# Fitting a nanobody to a bacterial NifU domain

The binder covers a mostly helical patch of its target, where nonpolar side chains lie beside charged ones. The target is a bacterial NIF system FeS cluster assembly NifU C-terminal domain-containing protein, and the binder is a 117-residue nanobody (VHH).

Target sequence: MITQEAVQKVLTDEIRPMLMRDGGNIELLRVEDNTVYVRLQGACAHCQGAVMTLKFGVEKILKEKFPELKEVVNE

Starting nanobody: QLQLVESGGGLVQAGGSLRLSCTASGSTYLMGWFRQGPGKEREFVAYISSSGGSAYYADSVKGRFTISRDNAKNTLYLQMNSLKSEDTAVYYCAAIPSIEDLLSGVWGKGTRVTVSS

Backbone model:
């Protein structure tokens, strides 16, 4: 079961530090139907690298923690 | 710094096969492929970990594409079988040199794949 609280903990403890090294950040918006909705912020929020960061970084790490995760969506 | 050079793109008939290669100038933690079709946004295709044991595919290519890597050569491969016109796109190699910095990722210049009927 994927809860907003569990996802927030992984974002805060593991993912956010990896983003903040270059001025990036991430906000959890909601968790619905095994889909995690986030907003990438800061240095790469609007750049072409956002799709790589989302897929290679955020989604990969979250799928390792929550195998039932369907996808991560950047809004 | 880290540089990625793709090759292997070209024109191929539907149902055919093509193999893409991407050579990295140094070691990488994670490598993969994205693609951008005409009038579309860049989309994920596949990635593979540095160990080469864990691969993940987009649903649209699962069963038809195989990603692999040769760490001794710093080279990533994408074997594309049963190609469809929908696979027409510029294919981009992508890499993250270190997991500790998720914004350090780099793109290759792209290699064009055109699938004709």

All structures and binding effects here are predictions from modelled interfaces, not measurements. Residues are numbered sequentially along each chain, not by an antibody scheme. Every swap is in the binder, and each design is built from and compared with the template, the best design so far.

At the start, binder Leu30, Phe34, Phe44, Tyr47, Ala94 and Ile96 surround target Phe56, while binder Leu102 and Leu103 reach toward target Met18, Leu19, Asp22 and Thr53.

## Ala94Tyr/Ile99Val/Ser104Ala

Are these swaps expected to increase affinity for the target?

No; a large decrease is expected, and the design finds no reliable binding position. Ala94 lies against target Met52 and Phe56, whereas Ile99 only grazes target Met18 and Ser104 has no lasting contact. Tyrosine may overfill the space at 94, though its effect is not isolated. The starting design remains the template.

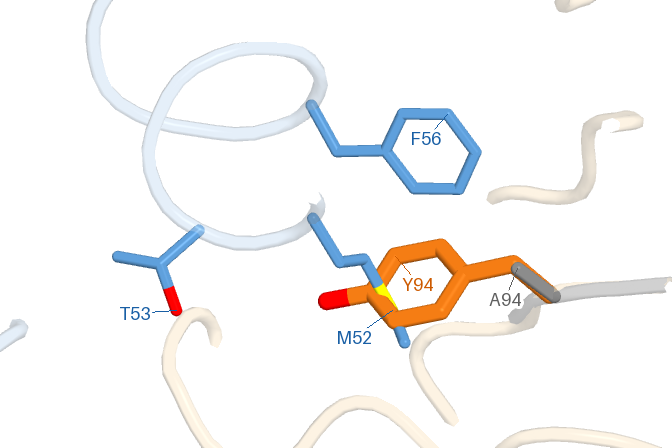
Ala94Tyr is laid onto the earlier pose, with the old side chain gray, the new one orange and target Met52, Thr53 and Phe56 blue. These views use one predicted model apiece and draw its polar contacts as dashes; some don't hold up in repeat predictions, and the text doesn't count them.

## Ile96Val/Ile99Arg/Leu103Phe

Does this design represent an improvement in binding?

Yes, a large predicted improvement. Leu103 rests on target Asp22, Cys44 and Thr53, but Phe103 settles among target Ile15, Met18, Leu19, Thr53, Gly57 and Ile61, a largely nonpolar pocket that should suit an aromatic ring. Arg99 replaces a faint contact with a salt bridge to target Glu64, while the shorter Val96 only brushes target Phe56.

Elsewhere, binder Tyr29 gains a hydrogen bond to target Glu64 and binder Tyr56 loses one to target Lys63. The ring and the salt bridge plausibly share the credit. All three swaps enter the template.

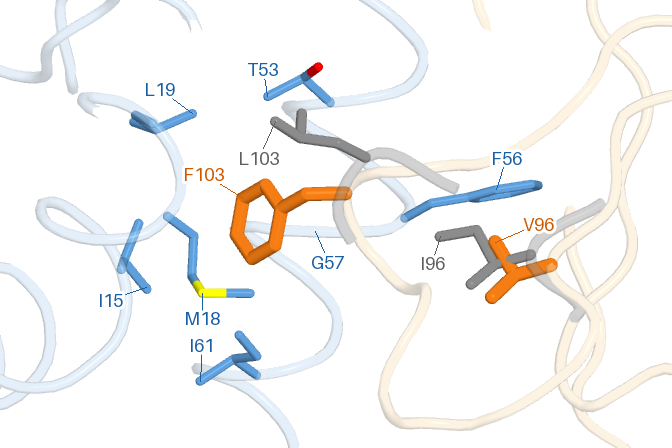
Leu103Phe and Ile96Val appear near target Met18, Leu19, Phe56 and Ile61, with the old binder laid onto the new pose.

## Ser49Thr/Asp101Leu/Phe103Gly

If this design were built, would it beat the template?

Probably not; it is predicted to fall far short. Gly103 makes a backbone hydrogen bond to target Asp22 but has no side chain to fill the pocket, which is the likeliest cost. Binder Tyr29 also loses its hydrogen bonds to target Lys60 and Glu64. Positions 49 and 101 make little or no contact before or after.

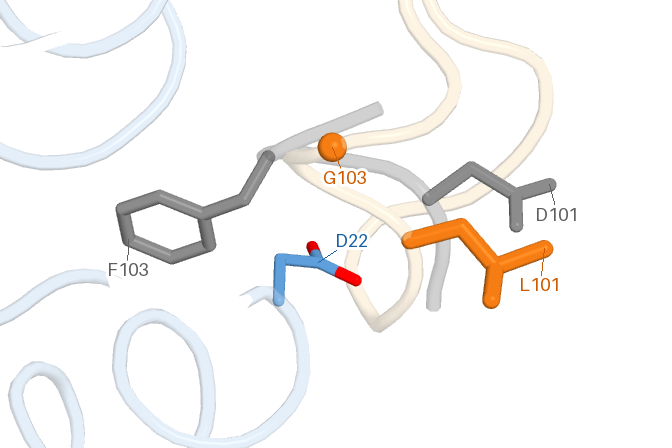
Phe103Gly and Asp101Leu are shown with target Asp22.

## Leu30Asn/Ser49Asp/Val96Ile

Does this design retain less affinity than the template?

Yes, it is predicted to retain much less. Leu30 touches target Phe56 and Lys60; Asn30 stays on Phe56 and hydrogen-bonds to its backbone but leaves the lysine. Asp49 comes closer to that lysine, and Ile96 presses on target Met52 and Phe56. However, the pose shifts and binder Tyr29 loses its hydrogen bonds, suggesting that the local gains disturb the wider fit.

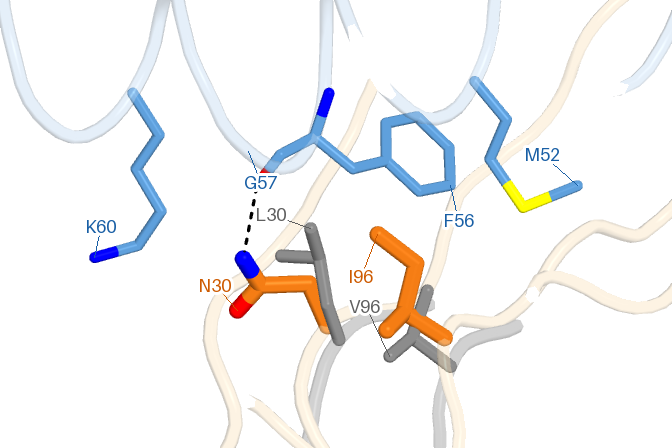
Leu30Asn and Val96Ile are shown with target Met52, Phe56 and Lys60.

## Val96Leu/Arg99Ile/Phe103Leu

Does this design show enhanced affinity over the template?

No, its computed affinity is diminished. Leu96 meets target Phe56 more fully than valine does, but Ile99 trades the salt bridge for nonpolar contact with target Ile61, and Leu103 withdraws to target Asp22, Cys44 and Thr53. The extra packing at 96 apparently cannot repay the two reversions.

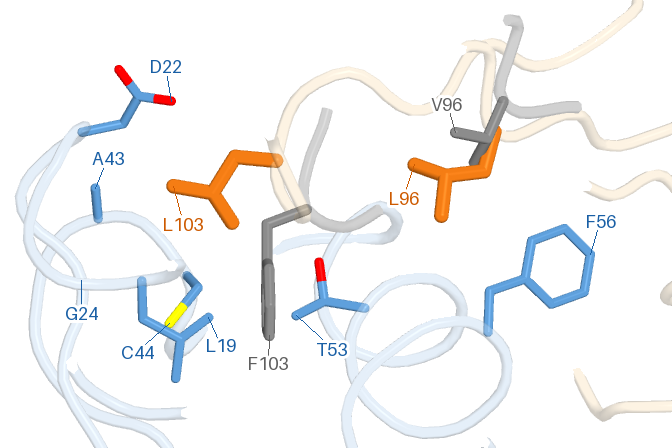
Phe103Leu and Val96Leu are shown with target Asp22, Cys44, Thr53 and Phe56.

## Leu30Asp/Gly32Arg/Val96Trp

Is binding tighter, looser or the same with these swaps?

Much looser, by prediction, with no dependable placement on the target. Leu30, Gly32 and Val96 all border target Phe56, the latter two only lightly. Arginine and tryptophan add considerable bulk around that ring, so crowding is a reasonable guess, but no single swap can be blamed.

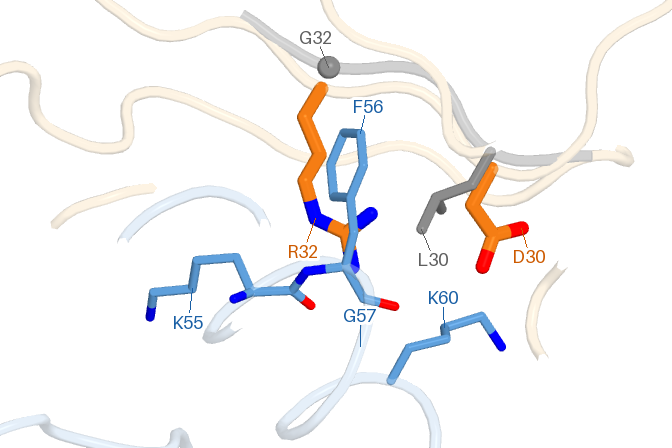
Leu30Asp and Gly32Arg are laid onto the earlier pose beside target Lys55, Phe56 and Lys60.

## Tyr56Asp/Leu102Asp/Phe103Asp

Are three aspartates expected to raise affinity?

No; a steep drop is expected, and no convincing complex emerges. In the template, binder Tyr56 leans on target Lys63, Leu102 covers target Phe56, Lys60 and Ile61, and Phe103 fills the pocket. Burying a carboxylate strips away its water, which probably makes aspartate costly at 102 and 103. The effect at 56 cannot be separated out.

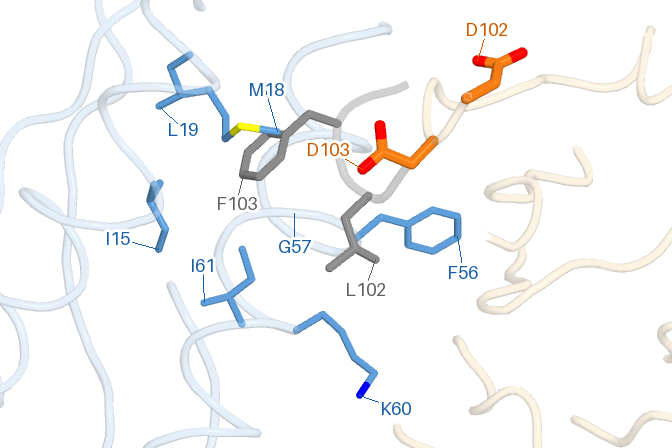
Phe103Asp and Leu102Asp are laid onto the earlier pose near target Met18, Leu19, Lys60 and Ile61.

## Leu30Asp/Tyr56Asp/Ser104Asp

Does this set of aspartates improve binding?

Yes, an improvement is predicted. Asp30 exchanges leucine's packing on target Phe56 and Lys60 for a salt bridge to that lysine. Asp56 replaces tyrosine's contact with target Lys63 by salt bridges to target Lys55 and Lys63. Position 104 still has no stable partner.

The new charge pairs seem to outweigh both the nearby negative charge of target Glu59 and the loss of binder Tyr29's hydrogen bonds. Asp30 and Asp56 each appear in an earlier losing design, which suggests that their companions did the damage there. All three swaps join the template.

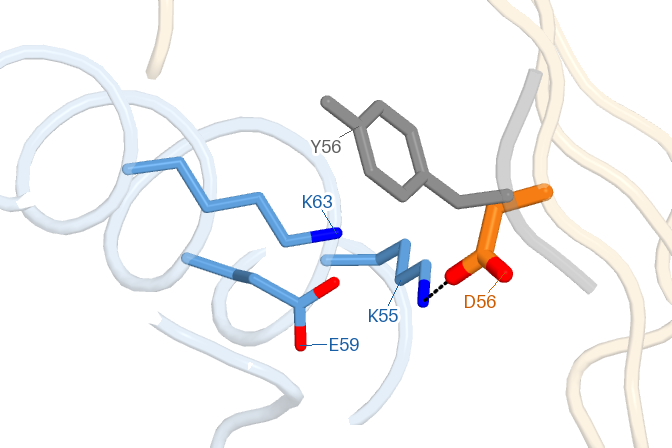
Tyr56Asp is shown with target Lys55, Glu59 and Lys63.

## Asp30His/Tyr47Thr/Phe103Asn

Would this design, once made, outbind the new template?

Probably not; its modelled binding is far weaker and its position uncertain. The swaps remove the carboxylate paired with target Lys60, the tyrosine ring lying on target Lys55 and Phe56, and the nonpolar ring in the pocket. Any of these losses could matter.

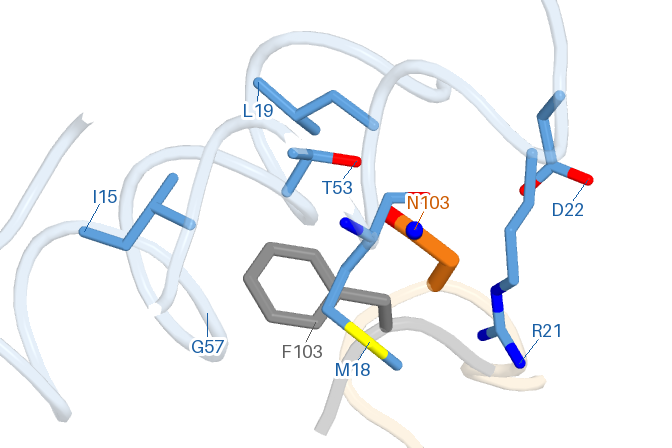
Phe103Asn is laid onto the earlier pose among target Ile15, Met18, Leu19 and Thr53.

## Asp30Leu/Ala55Thr/Val96Ile

Does this design keep less affinity than the template?

Yes, far less, according to the prediction. Leu30 regains contact with target Phe56 but gives up the salt bridge to target Lys60, and binder Leu102 also slips off that lysine. Ile96 rests on target Phe56, as Val96 now does in the template, and binder position 55 stays free of regular contact. The lost charge pair is the most visible explanation, though the other swaps may contribute.

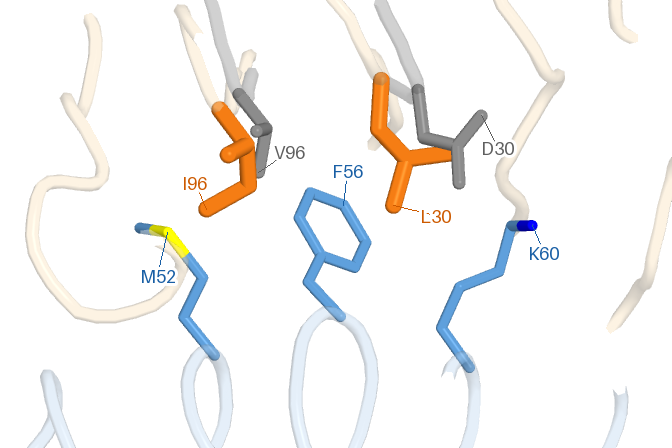
Asp30Leu and Val96Ile are shown with target Met52, Phe56 and Lys60.

## Tyr29Gln/Met31Tyr/Ala95Leu

Do these swaps enhance affinity?

No, predicted affinity is greatly diminished. Gln29 loses tyrosine's contact with target Lys60, Tyr31 loses methionine's light touch on target Phe56, and position 95 skims target Met52 instead of Phe56. The pose moves, bringing binder Pro97 onto both of those residues but breaking the bridge between binder Asp56 and target Lys55. The larger side chains may be reshaping the loops.

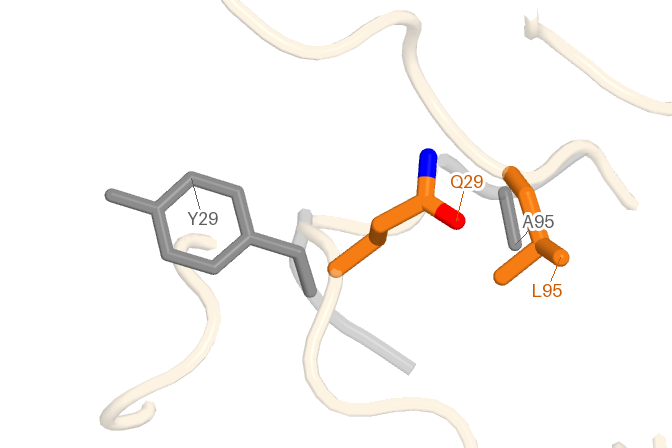
Tyr29Gln and Ala95Leu are shown, with no target residue close enough to draw.

## Phe103Ser/Gly105Tyr/Val106Leu

What is the verdict here: tighter, looser or the same?

Far looser in the computation, which yields no trustworthy pose. Serine is small and polar, an unlikely substitute for the ring against target Met18, Leu19 and Ile61. Gly105 and Val106 only graze target Met52, so their contacts say little about the effect of enlarging them.

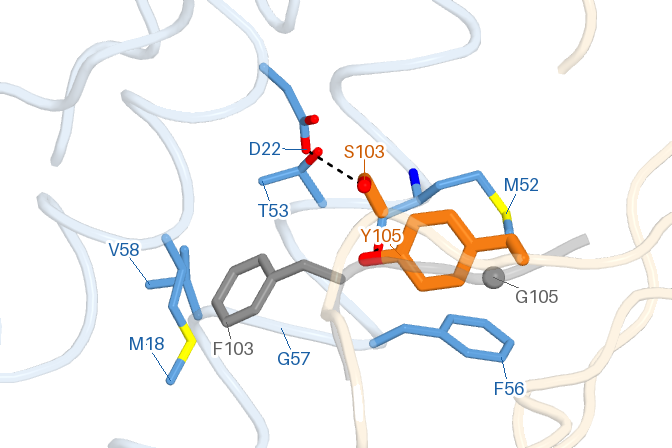
Phe103Ser and Gly105Tyr are shown with target Met18, Met52, Thr53 and Phe56.

## Val96Ile/Arg99Tyr/Gly105Leu

Should these swaps be expected to increase affinity?

No; a large decrease is expected, and the binder has no well-defined placement despite keeping Phe103. Tyrosine cannot reproduce Arg99's salt bridge to target Glu64, and Ile96 adds bulk beside target Phe56. Replacing Gly105, near target Met52, may also restrict a backbone shape that the loop needs.

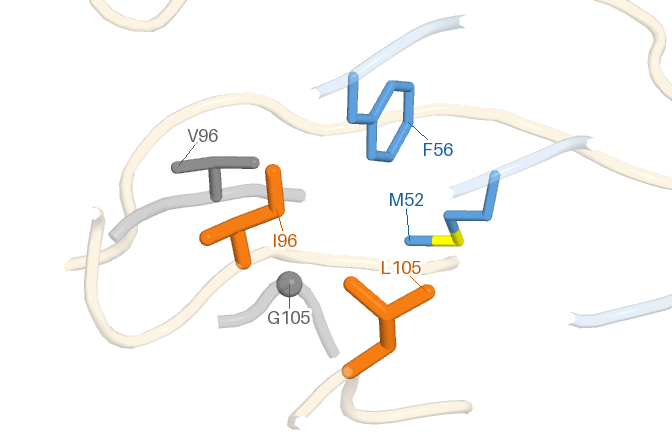
Gly105Leu and Val96Ile are shown with target Met52 and Phe56.

## Asp56Tyr/Val96Ile/Phe103Leu

Is restoring these starting residues an improvement?

No, it is a large predicted regression. Tyr56 gives up the bridges to target Lys55 and Lys63 and finds no lasting contact. Leu103 keeps target Leu19 and Thr53 and adds Asp22, but misses Met18, Gly57 and Ile61. Ile96 stays on target Phe56, while binder Arg99 loses its salt bridge. Poorer charge pairing and pocket filling probably both count.

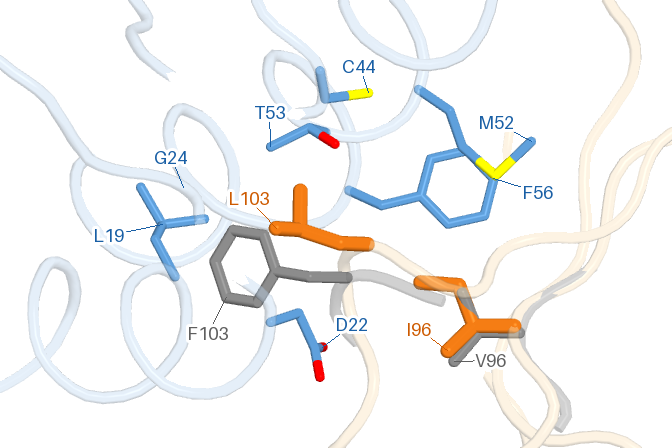
Phe103Leu and Val96Ile are shown with target Leu19, Asp22, Thr53 and Phe56.

## Leu102Thr/Phe103Ser/Val106Phe

Assuming this design were built, would it beat the template?

Probably not; it is predicted to trail badly, with no settled binding mode. Leu102, on target Lys60 and Ile61, and Phe103, in the pocket, both become smaller and more polar. A new ring at 106, where valine hardly reaches target Met52, apparently does not compensate.

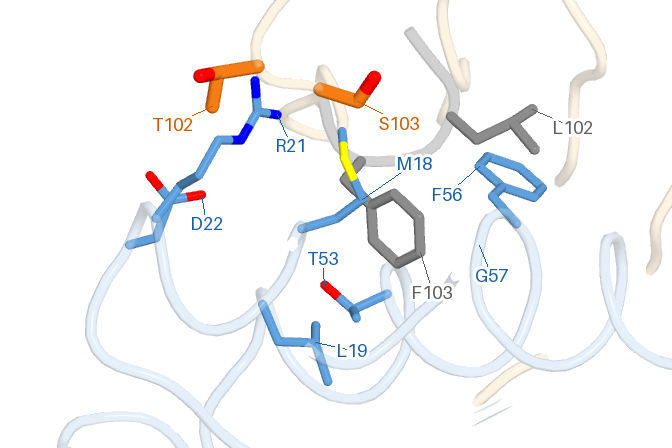
Phe103Ser and Leu102Thr are laid onto the earlier pose near target Met18, Leu19, Thr53 and Phe56.

## Ala95Asn/Leu102Asn/Val106Leu

Does this design hold less affinity than the template?

Yes, much less is predicted, and the model cannot place it reliably. Ala95 and Val106 make only glancing contacts, with target Phe56 and Met52 respectively. Putting a polar amide where Leu102 covers target Lys60 and Ile61 is therefore the clearest suspect, although it is not tested alone.

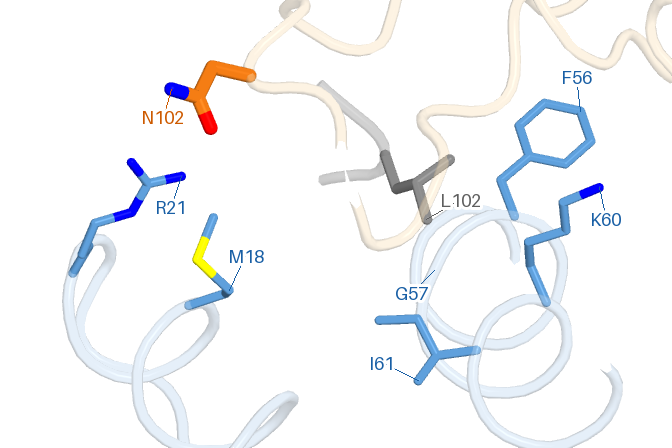
Leu102Asn is laid onto the earlier pose beside target Met18, Phe56, Lys60 and Ile61.

## Leu30Asp/Tyr56Asp/Ile96Val/Ile99Arg/Leu103Phe/Ser104Asp

The best design overall carries these six swaps. Its interface is modelled with confidence, and it is predicted to bind far better than the starting nanobody.

Final sequence: QLQLVESGGGLVQAGGSLRLSCTASGSTYDMGWFRQGPGKEREFVAYISSSGGSADYADSVKGRFTISRDNAKNTLYLQMNSLKSEDTAVYYCAAVPSREDLFDGVWGKGTRVTVSS

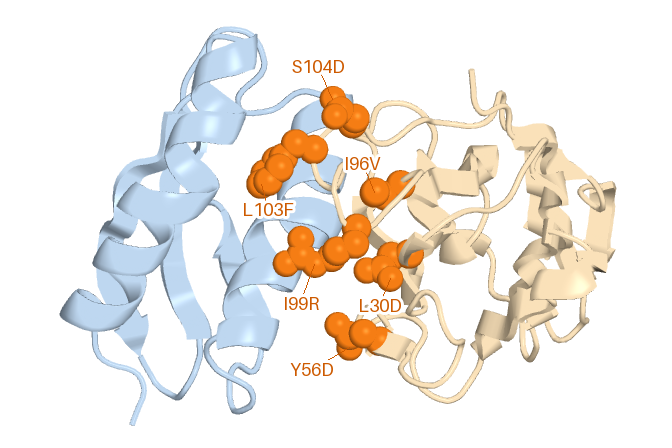
The final complex shows the target in pale blue and the binder in pale orange, with side chains that differ from the start as orange spheres.

## What the target wants from a binder

The predictions favor a nonpolar centre. Binder Phe103 fills the pocket formed by target Met18, Leu19, Thr53, Gly57 and Ile61, with binder Leu102 alongside. Compact Ala94 and Val96 join aromatic Phe34 and Tyr47 around target Phe56, while binder Trp107 covers target Val51 and Met52.

Around that centre they favor complementary charges: binder Asp30 for target Lys60, which binder Tyr29 also touches, Asp56 for target Lys55 and Lys63, and Arg99 for target Glu64. Binder Asp104 comes along without an evident contact role.

They disfavor designs with small or polar residues at binder positions 102 and 103, leucine at 103, lost salt bridges, or added bulk at 32, 94 to 96, 105 and 106. Because the swaps always come in groups, each of these preferences is an inference from the overall pattern.